Client: Which surface of the target, a TusA family sulfurtransferase from the Terrabacteria group, does this nanobody cover?

Target: MTGMTGSPPRILDLRGVGCPLNYVKCRVALDRAAPGERIEMWLDHGEPEENVPRSCEEDGIPVLLVEDSAQGYVRVVVERSEGS

Starting nanobody: EVQLVESGGGLVQPGGSLRLSCAASGSISTIIQMAWYRQAPGKGRELVAGISSGGDTLYADSVKGRFTISRDNAKNTLYLQMNSLRPEDTAVYYCAFYVRPRGSPGSKRYWGQGTLVTVSS

Folding the sequences together gives this model.
Amino acid sequence: MTGMTGSPPRILDLRGVGCPLNYVKCRVALDRAAPGERIEMWLDHGEPEENVPRSCEEDGIPVLLVEDSAQGYVRVVVERSEGS
Amino acid sequence: EVQLVESGGGLVQPGGSLRLSCAASGSISTIIQMAWYRQAPGKGRELVAGISSGGDTLYADSVKGRFTISRDNAKNTLYLQMNSLRPEDTAVYYCAFYVRPRGSPGSKRYWGQGTLVTVSS
């Protein structure tokens, strides 16, 4: 799997969305994405930042990036798995 | 608690290569994501490359084709192979792990102290 070559990730803006709804929205977006497609989530600091990446890891969703933005939200890049 | 230690930096001529290592220690339950960042003098810290727990990677455009992020089979050591180095690659390189420490309620990002890479004639 290559890095940022190709199309940039789709943005899923989850600022202001609390747990667990933010994770539900993440899963819906991934279910609708093509295999191998990447999604960049924008999360609030605190519970979303701590819980959403952990939930992704627990569910086998690749977490490629967790990074603070200059604008005060957390960027998390995940990938739709190609399947088992 | 989790500690990260980078090594492998140094002075190298343009076109040269270096391999950076980052060893993690401490009580880790889960490693979620790992990355290399760099900070050049007078500039902000920028992402160089990231890797998921399963080995999926991403790279900054400025390093694609020249740098390779990887981890060893032990999964507690992160590497960055840097080839075809340019003066613009001069920076302090930091590793960062996003992990859940054993006994903690949630995940956090941990940073190393950095290793200096100087690319100069």

Consultant: It covers a largely charged helical face, including E49, P53, R54 and E57, and the stretch from P62 to D68, which runs from a loop into a hydrophobic strand with an acidic end. Numbering is sequential along each chain, without an antibody scheme. Every structure and binding effect here is computed rather than measured.

Client: In the first trial, Y98N/S107T changes the binder's CDR3. Y98 hydrogen-bonds to the target's E49 backbone and rests against P53 and V66, while S107 only grazes E50 and R54. How would you classify the pair?

Consultant: As predicted to enhance affinity, so it becomes the template, the design that subsequent mutations build on. N98 keeps the V66 contact, while T107 hydrogen-bonds to the E49 and E50 backbone and meets R54, which binder I32 releases. Those bonds may help, but neither mutation can be credited alone.

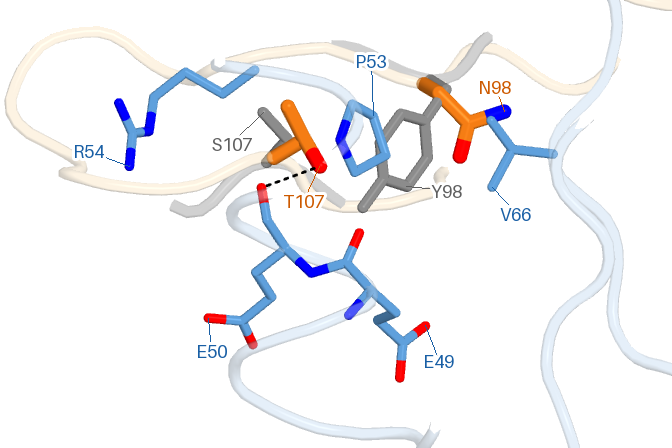
Y98N/S107T near target E49, E50 and V66, with old side chains gray, new ones orange and target residues blue. Each close-up shows one of several predicted models, with close polar atoms joined by dashes; the text counts only contacts that most of the models share.

Client: CDR2's D56 lies against target P62, close to E79. What happens with D56N?

Consultant: Predicted binding increases, and D56N joins the template. The amide keeps P62 and hydrogen-bonds to E79, probably replacing repulsion between two acids with a favorable contact.

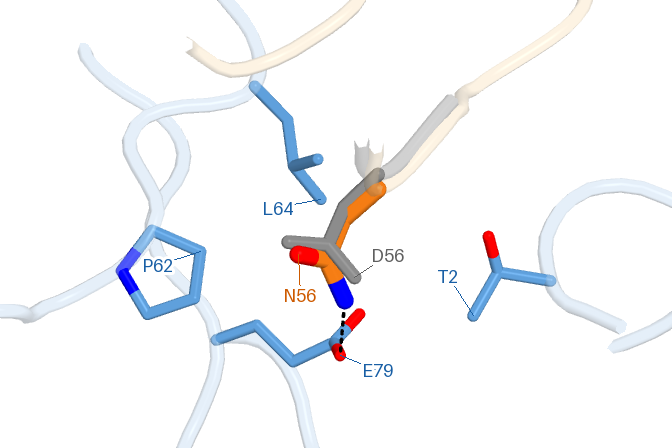
D56N beside target P62, L64 and E79.

Client: The binder's T57 hydrogen-bonds through its backbone to target R38. Does T57Q weaken or strengthen the association?

Consultant: Neither, as modelled, so T57 stays. The bond persists, as suits a backbone contact, and binder N56 picks up target L64.

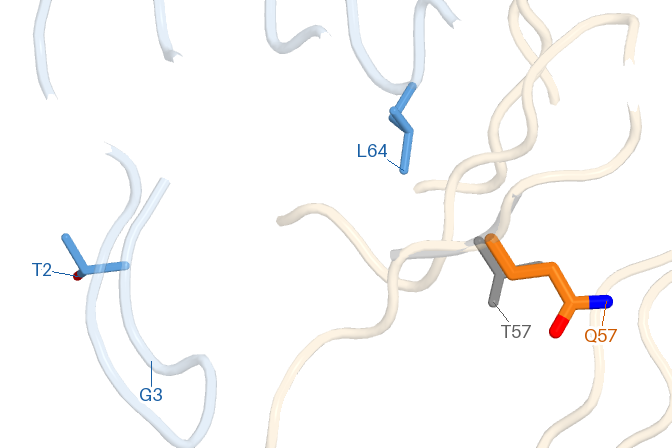
T57Q with target T2, G3 and L64.

Client: CDR2's L58 leans on target L64. Would L58V be worth keeping?

Consultant: Not especially; predicted binding barely changes, and the template keeps leucine. Valine touches L64 and L65, so a smaller hydrophobic group seems to serve equally well.

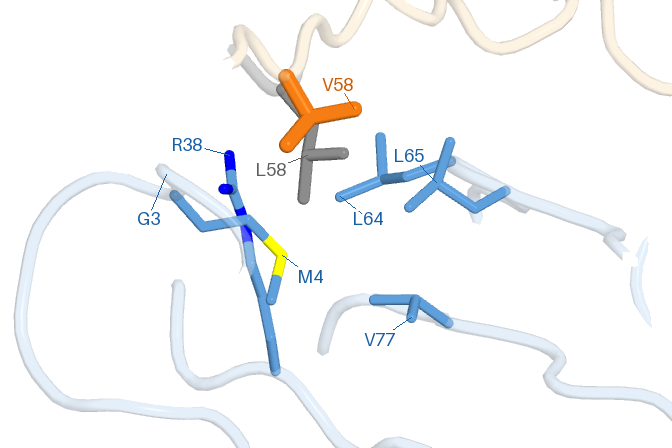
L58V near target L64 and L65.

Client: CDR1's I32 nestles among target P53, E57 and V63. Might I32F bind more poorly?

Consultant: Yes, poorer binding is expected. Phenylalanine keeps those partners, but binder T30 loses E57 and T107 loses its bonds to E50. The larger ring may nudge neighboring loops out of place.

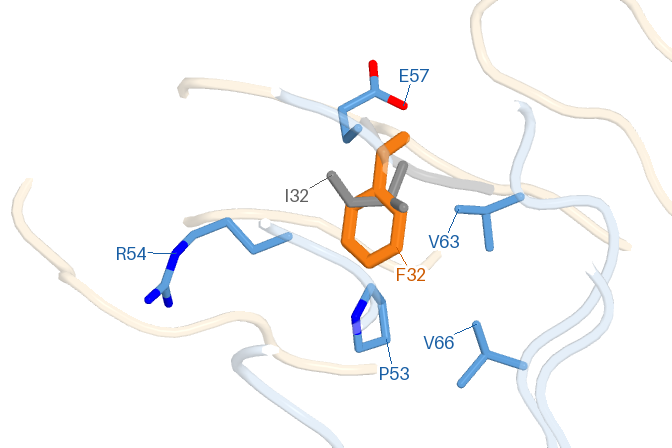
I32F among target P53, E57 and V63.

Client: How would you classify L58E, at the binder leucine that contacts target L64?

Consultant: As sharply affinity-reducing in the prediction, with no reliable binding arrangement. Since leucine and valine both fit, the likely cost is putting a charge against a hydrophobic patch.

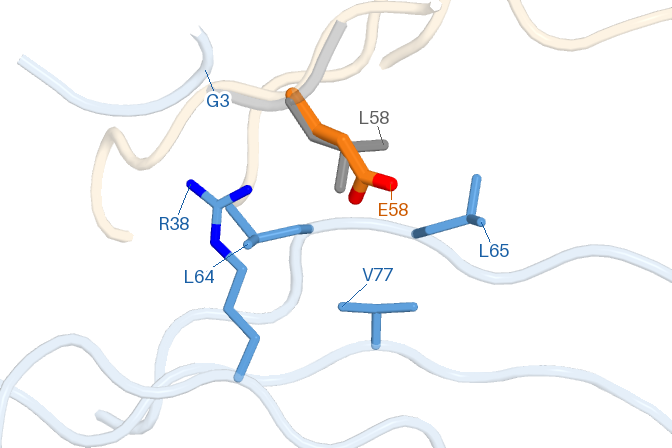
L58E laid onto the template's pose, near target R38, L64 and L65.

Client: The template's T107 touches target E50 and hydrogen-bonds to its backbone. What happens with T107R?

Consultant: Predicted binding decreases. Arginine forms salt bridges with target E49 and D68 and reaches V66, but the E50 bonds disappear, as does the packing of binder I32 against E57 and Y37 against E67. The new charge pairs apparently cannot repay those losses.

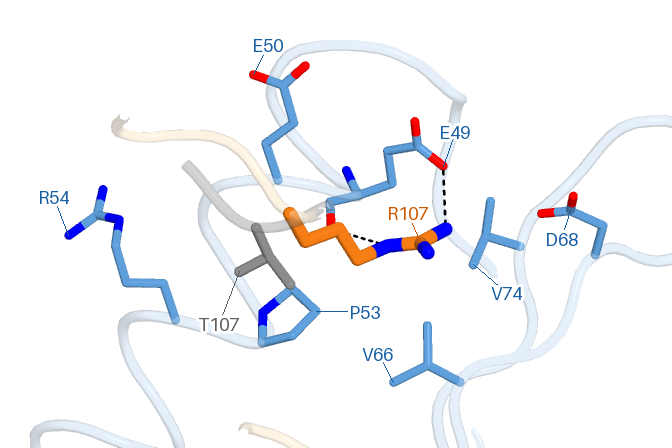
T107R with target E49, E50, V66 and D68.

Client: The binder's G50, in CDR2, just brushes target L64. Does G50R weaken or strengthen the association?

Consultant: It is predicted to weaken it greatly, leaving no trustworthy pose. There is probably too little room by the strand for a long, charged side chain.

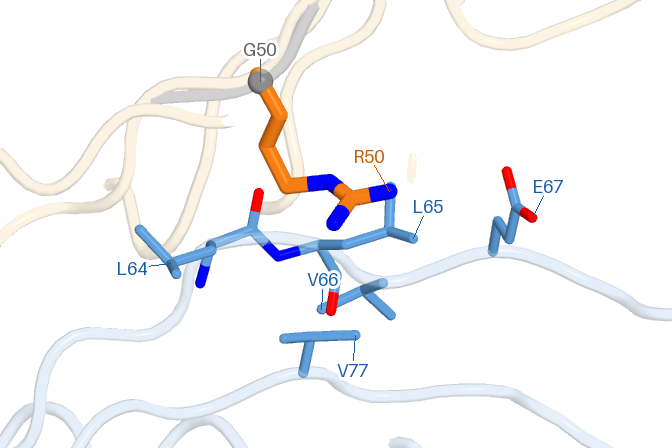
G50R laid onto the template's pose, near target L64, L65 and V66.

Client: Given binder T107's contact and hydrogen bonds with target E50, would T107V be worth adopting?

Consultant: Not especially; computed binding is about level, so the template stands. Valine keeps the backbone-to-backbone bond and touches E50, P53 and R54, suggesting that threonine's hydroxyl is dispensable.

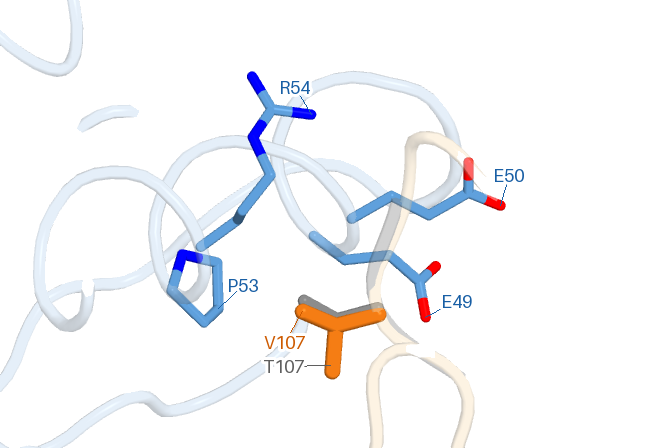
T107V beside target E50, P53 and R54.

Client: Might T107A, at that same threonine against target E50, bind more poorly?

Consultant: No, it is predicted to bind better, and A107 enters the template. Alanine retains only the backbone-to-backbone bond with E50, while binder I32 regains target R54. A small side chain may let the loops settle while the main chain does the bonding.

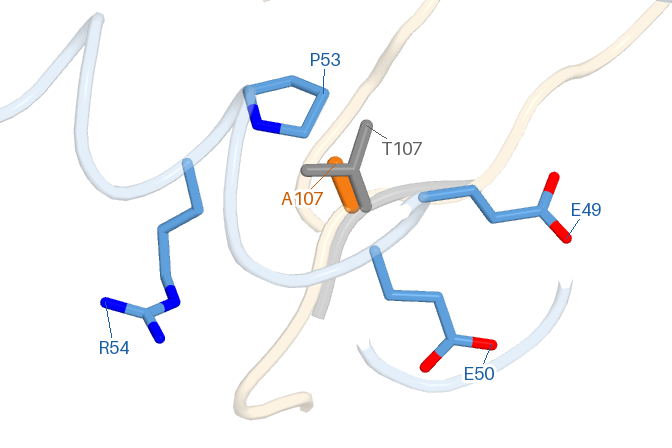
T107A beside target E49, E50 and R54.

Client: In CDR2, S53 hydrogen-bonds to target E57, and N56 touches P62 and bonds to E79. How does S53R/N56M classify?

Consultant: As neutral in the prediction, so neither is kept. R53 rests on E57, and M56 on P62, L64 and E79. Binder Q33 gains a bond to the V66 backbone, while I32 loses P53. Added packing may offset the lost CDR2 hydrogen bonds.

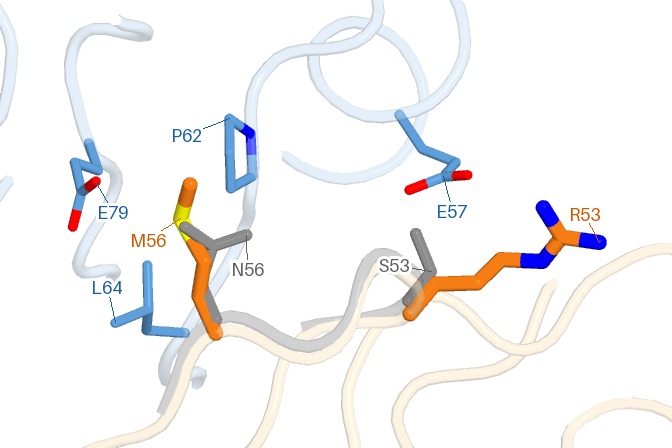
S53R/N56M with target E57, P62, L64 and E79.

Client: Binder I32 contacts target P53, R54, E57 and V63, and CDR2's S52 sits against P62. What happens with I32V/S52R?

Consultant: Predicted binding falls steeply, and no dependable pose emerges. Arginine may crowd P62, or valine may underfill its site; this trial cannot separate the two.

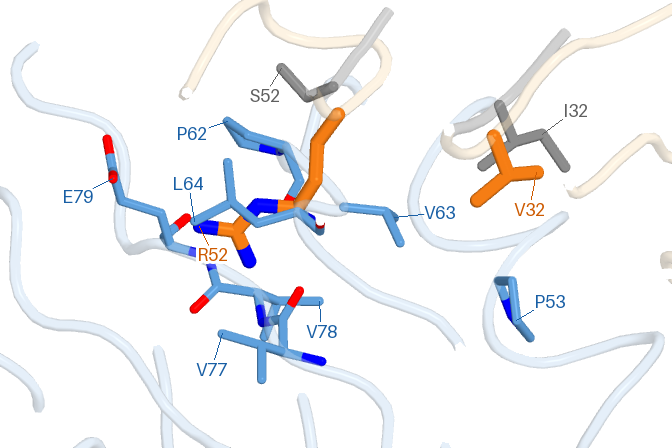
I32V/S52R laid onto the template's pose, near target P53, P62 and V63.

Client: CDR3's G106 skims target E50, N51 and R54. Does G106I weaken or strengthen the association?

Consultant: It weakens it, as modelled. Isoleucine gains contact with E50, so the contacts don't explain the decline. The loop may need glycine's flexibility.

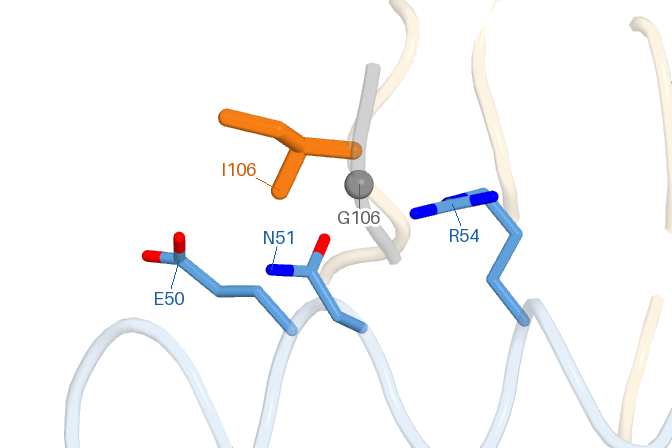
G106I near target E50, N51 and R54.

Client: Would S52Y, where the binder's serine meets target P62, be worth keeping?

Consultant: No, predicted binding declines greatly. The nanobody adopts a different pose, with tyrosine scarcely reaching E57 and P62. The original site probably cannot hold a large ring.

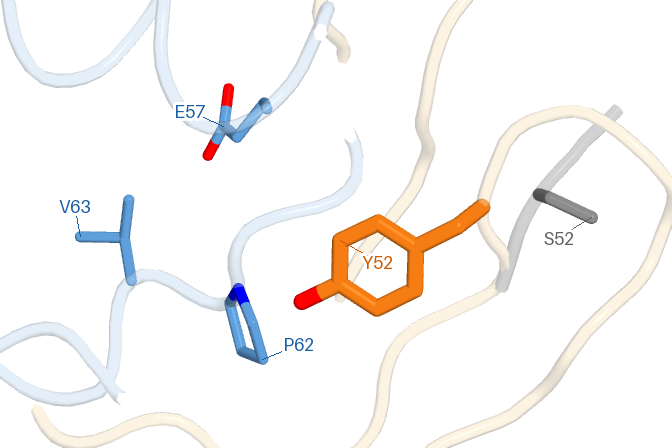
S52Y near target E57 and P62, with the old binder laid onto the new pose.

Client: CDR2's I51 lightly touches target V63 and L64, and S53 hydrogen-bonds to E57. Might I51F/S53N bind more poorly?

Consultant: Yes, much poorer binding is expected. The pose changes, and neither new residue holds a consistent target contact. Extra bulk may reshape CDR2, though either mutation could be responsible.

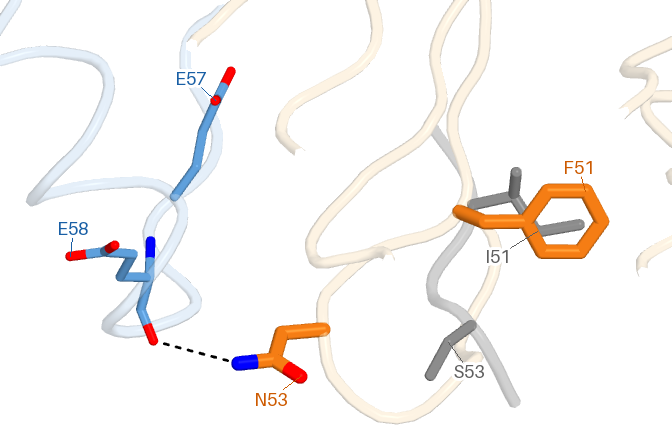
I51F/S53N with target E57 and E58, the old binder laid onto the new pose.

Client: CDR3's R100 lies against target R54. How would you classify R100T?

Consultant: As neutral for predicted affinity, so R100 stays. Threonine hardly reaches R54, while binder A107 gains packing against E50. The contact between the arginines seems to contribute little.

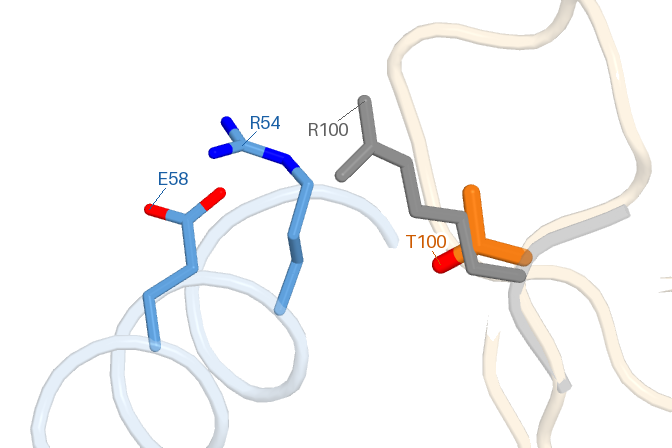
R100T near target R54 and E58.

Client: CDR1's Q33 spans target V63, L64 and L65 and hydrogen-bonds to the L64 backbone. What happens with Q33N?

Consultant: Predicted binding stays put, as does the template. The shorter amide loses packing against L64 but keeps its backbone bond and the V63 and L65 contacts, which apparently suffices. Binder A107 again picks up E50.

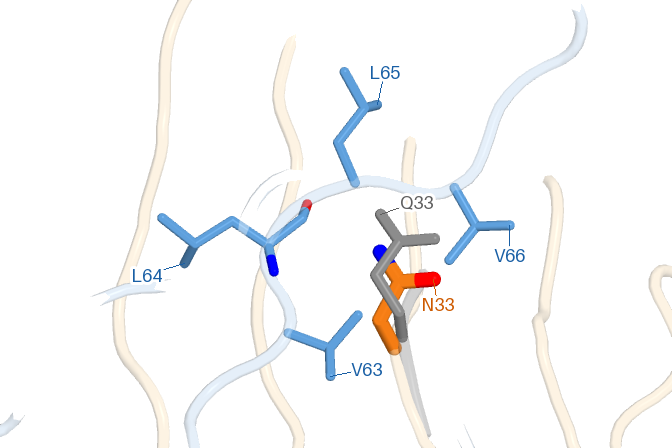
Q33N along target V63, L64 and L65.

Client: CDR3's R109 rests on target V66 and forms a salt bridge with D68. Does R109Y weaken or strengthen the association?

Consultant: It greatly weakens the modelled association. The pose shifts, tyrosine only grazes V66, and binder I32 loses R54. The lost salt bridge probably helps hold this edge of the interface in place.

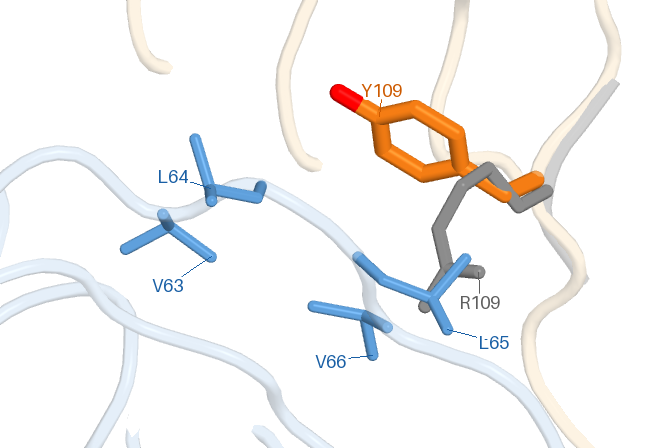
R109Y near target L65 and V66, with the old binder laid onto the new pose.

Client: Which design comes out best overall?

Consultant: The one carrying D56N/Y98N/S107A, which is predicted to bind far better than the start and has a confidently modelled interface.

Final nanobody: EVQLVESGGGLVQPGGSLRLSCAASGSISTIIQMAWYRQAPGKGRELVAGISSGGNTLYADSVKGRFTISRDNAKNTLYLQMNSLRPEDTAVYYCAFNVRPRGSPGAKRYWGQGTLVTVSS

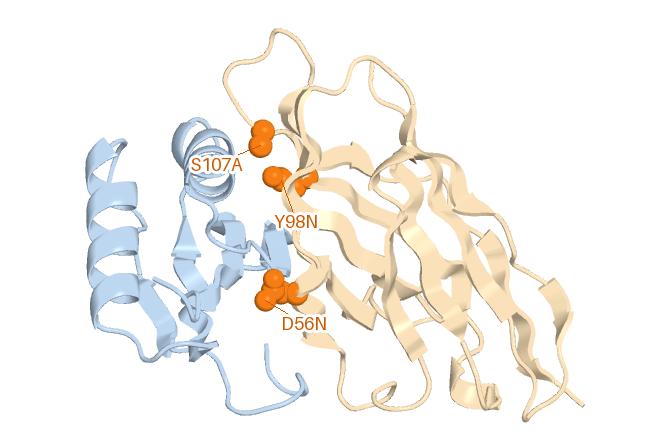
The final complex, with the target pale blue, the binder pale orange and the D56N/Y98N/S107A side chains as orange spheres.

Client: What does this target want from a binder?

Consultant: The predictions favor moderately sized hydrophobic groups on its exposed nonpolar surface: binder I32 between target P53 and V63, and leucine or valine at 58 against L64. An amide at binder 33 bonds to the strand's backbone. Framework Y37 and L47 also meet target E67 and L65, though no trial varies them.

Around that center, they favor arginine at binder 109 opposite target D68, and a neutral hydrogen-bond donor at 56 in place of an acid facing E79. Alanine does best at binder 107, where the backbone bonds to target E50. Binder N98 touches V66, but its own contribution is never isolated.

They also favor keeping binder G50, S52 and G106 small, and avoiding a charge at 58 or phenylalanine at 32. Even on this acidic surface, added arginines bring no predicted gain, so preserving fit and backbone hydrogen bonds appears to matter more than adding opposite charge.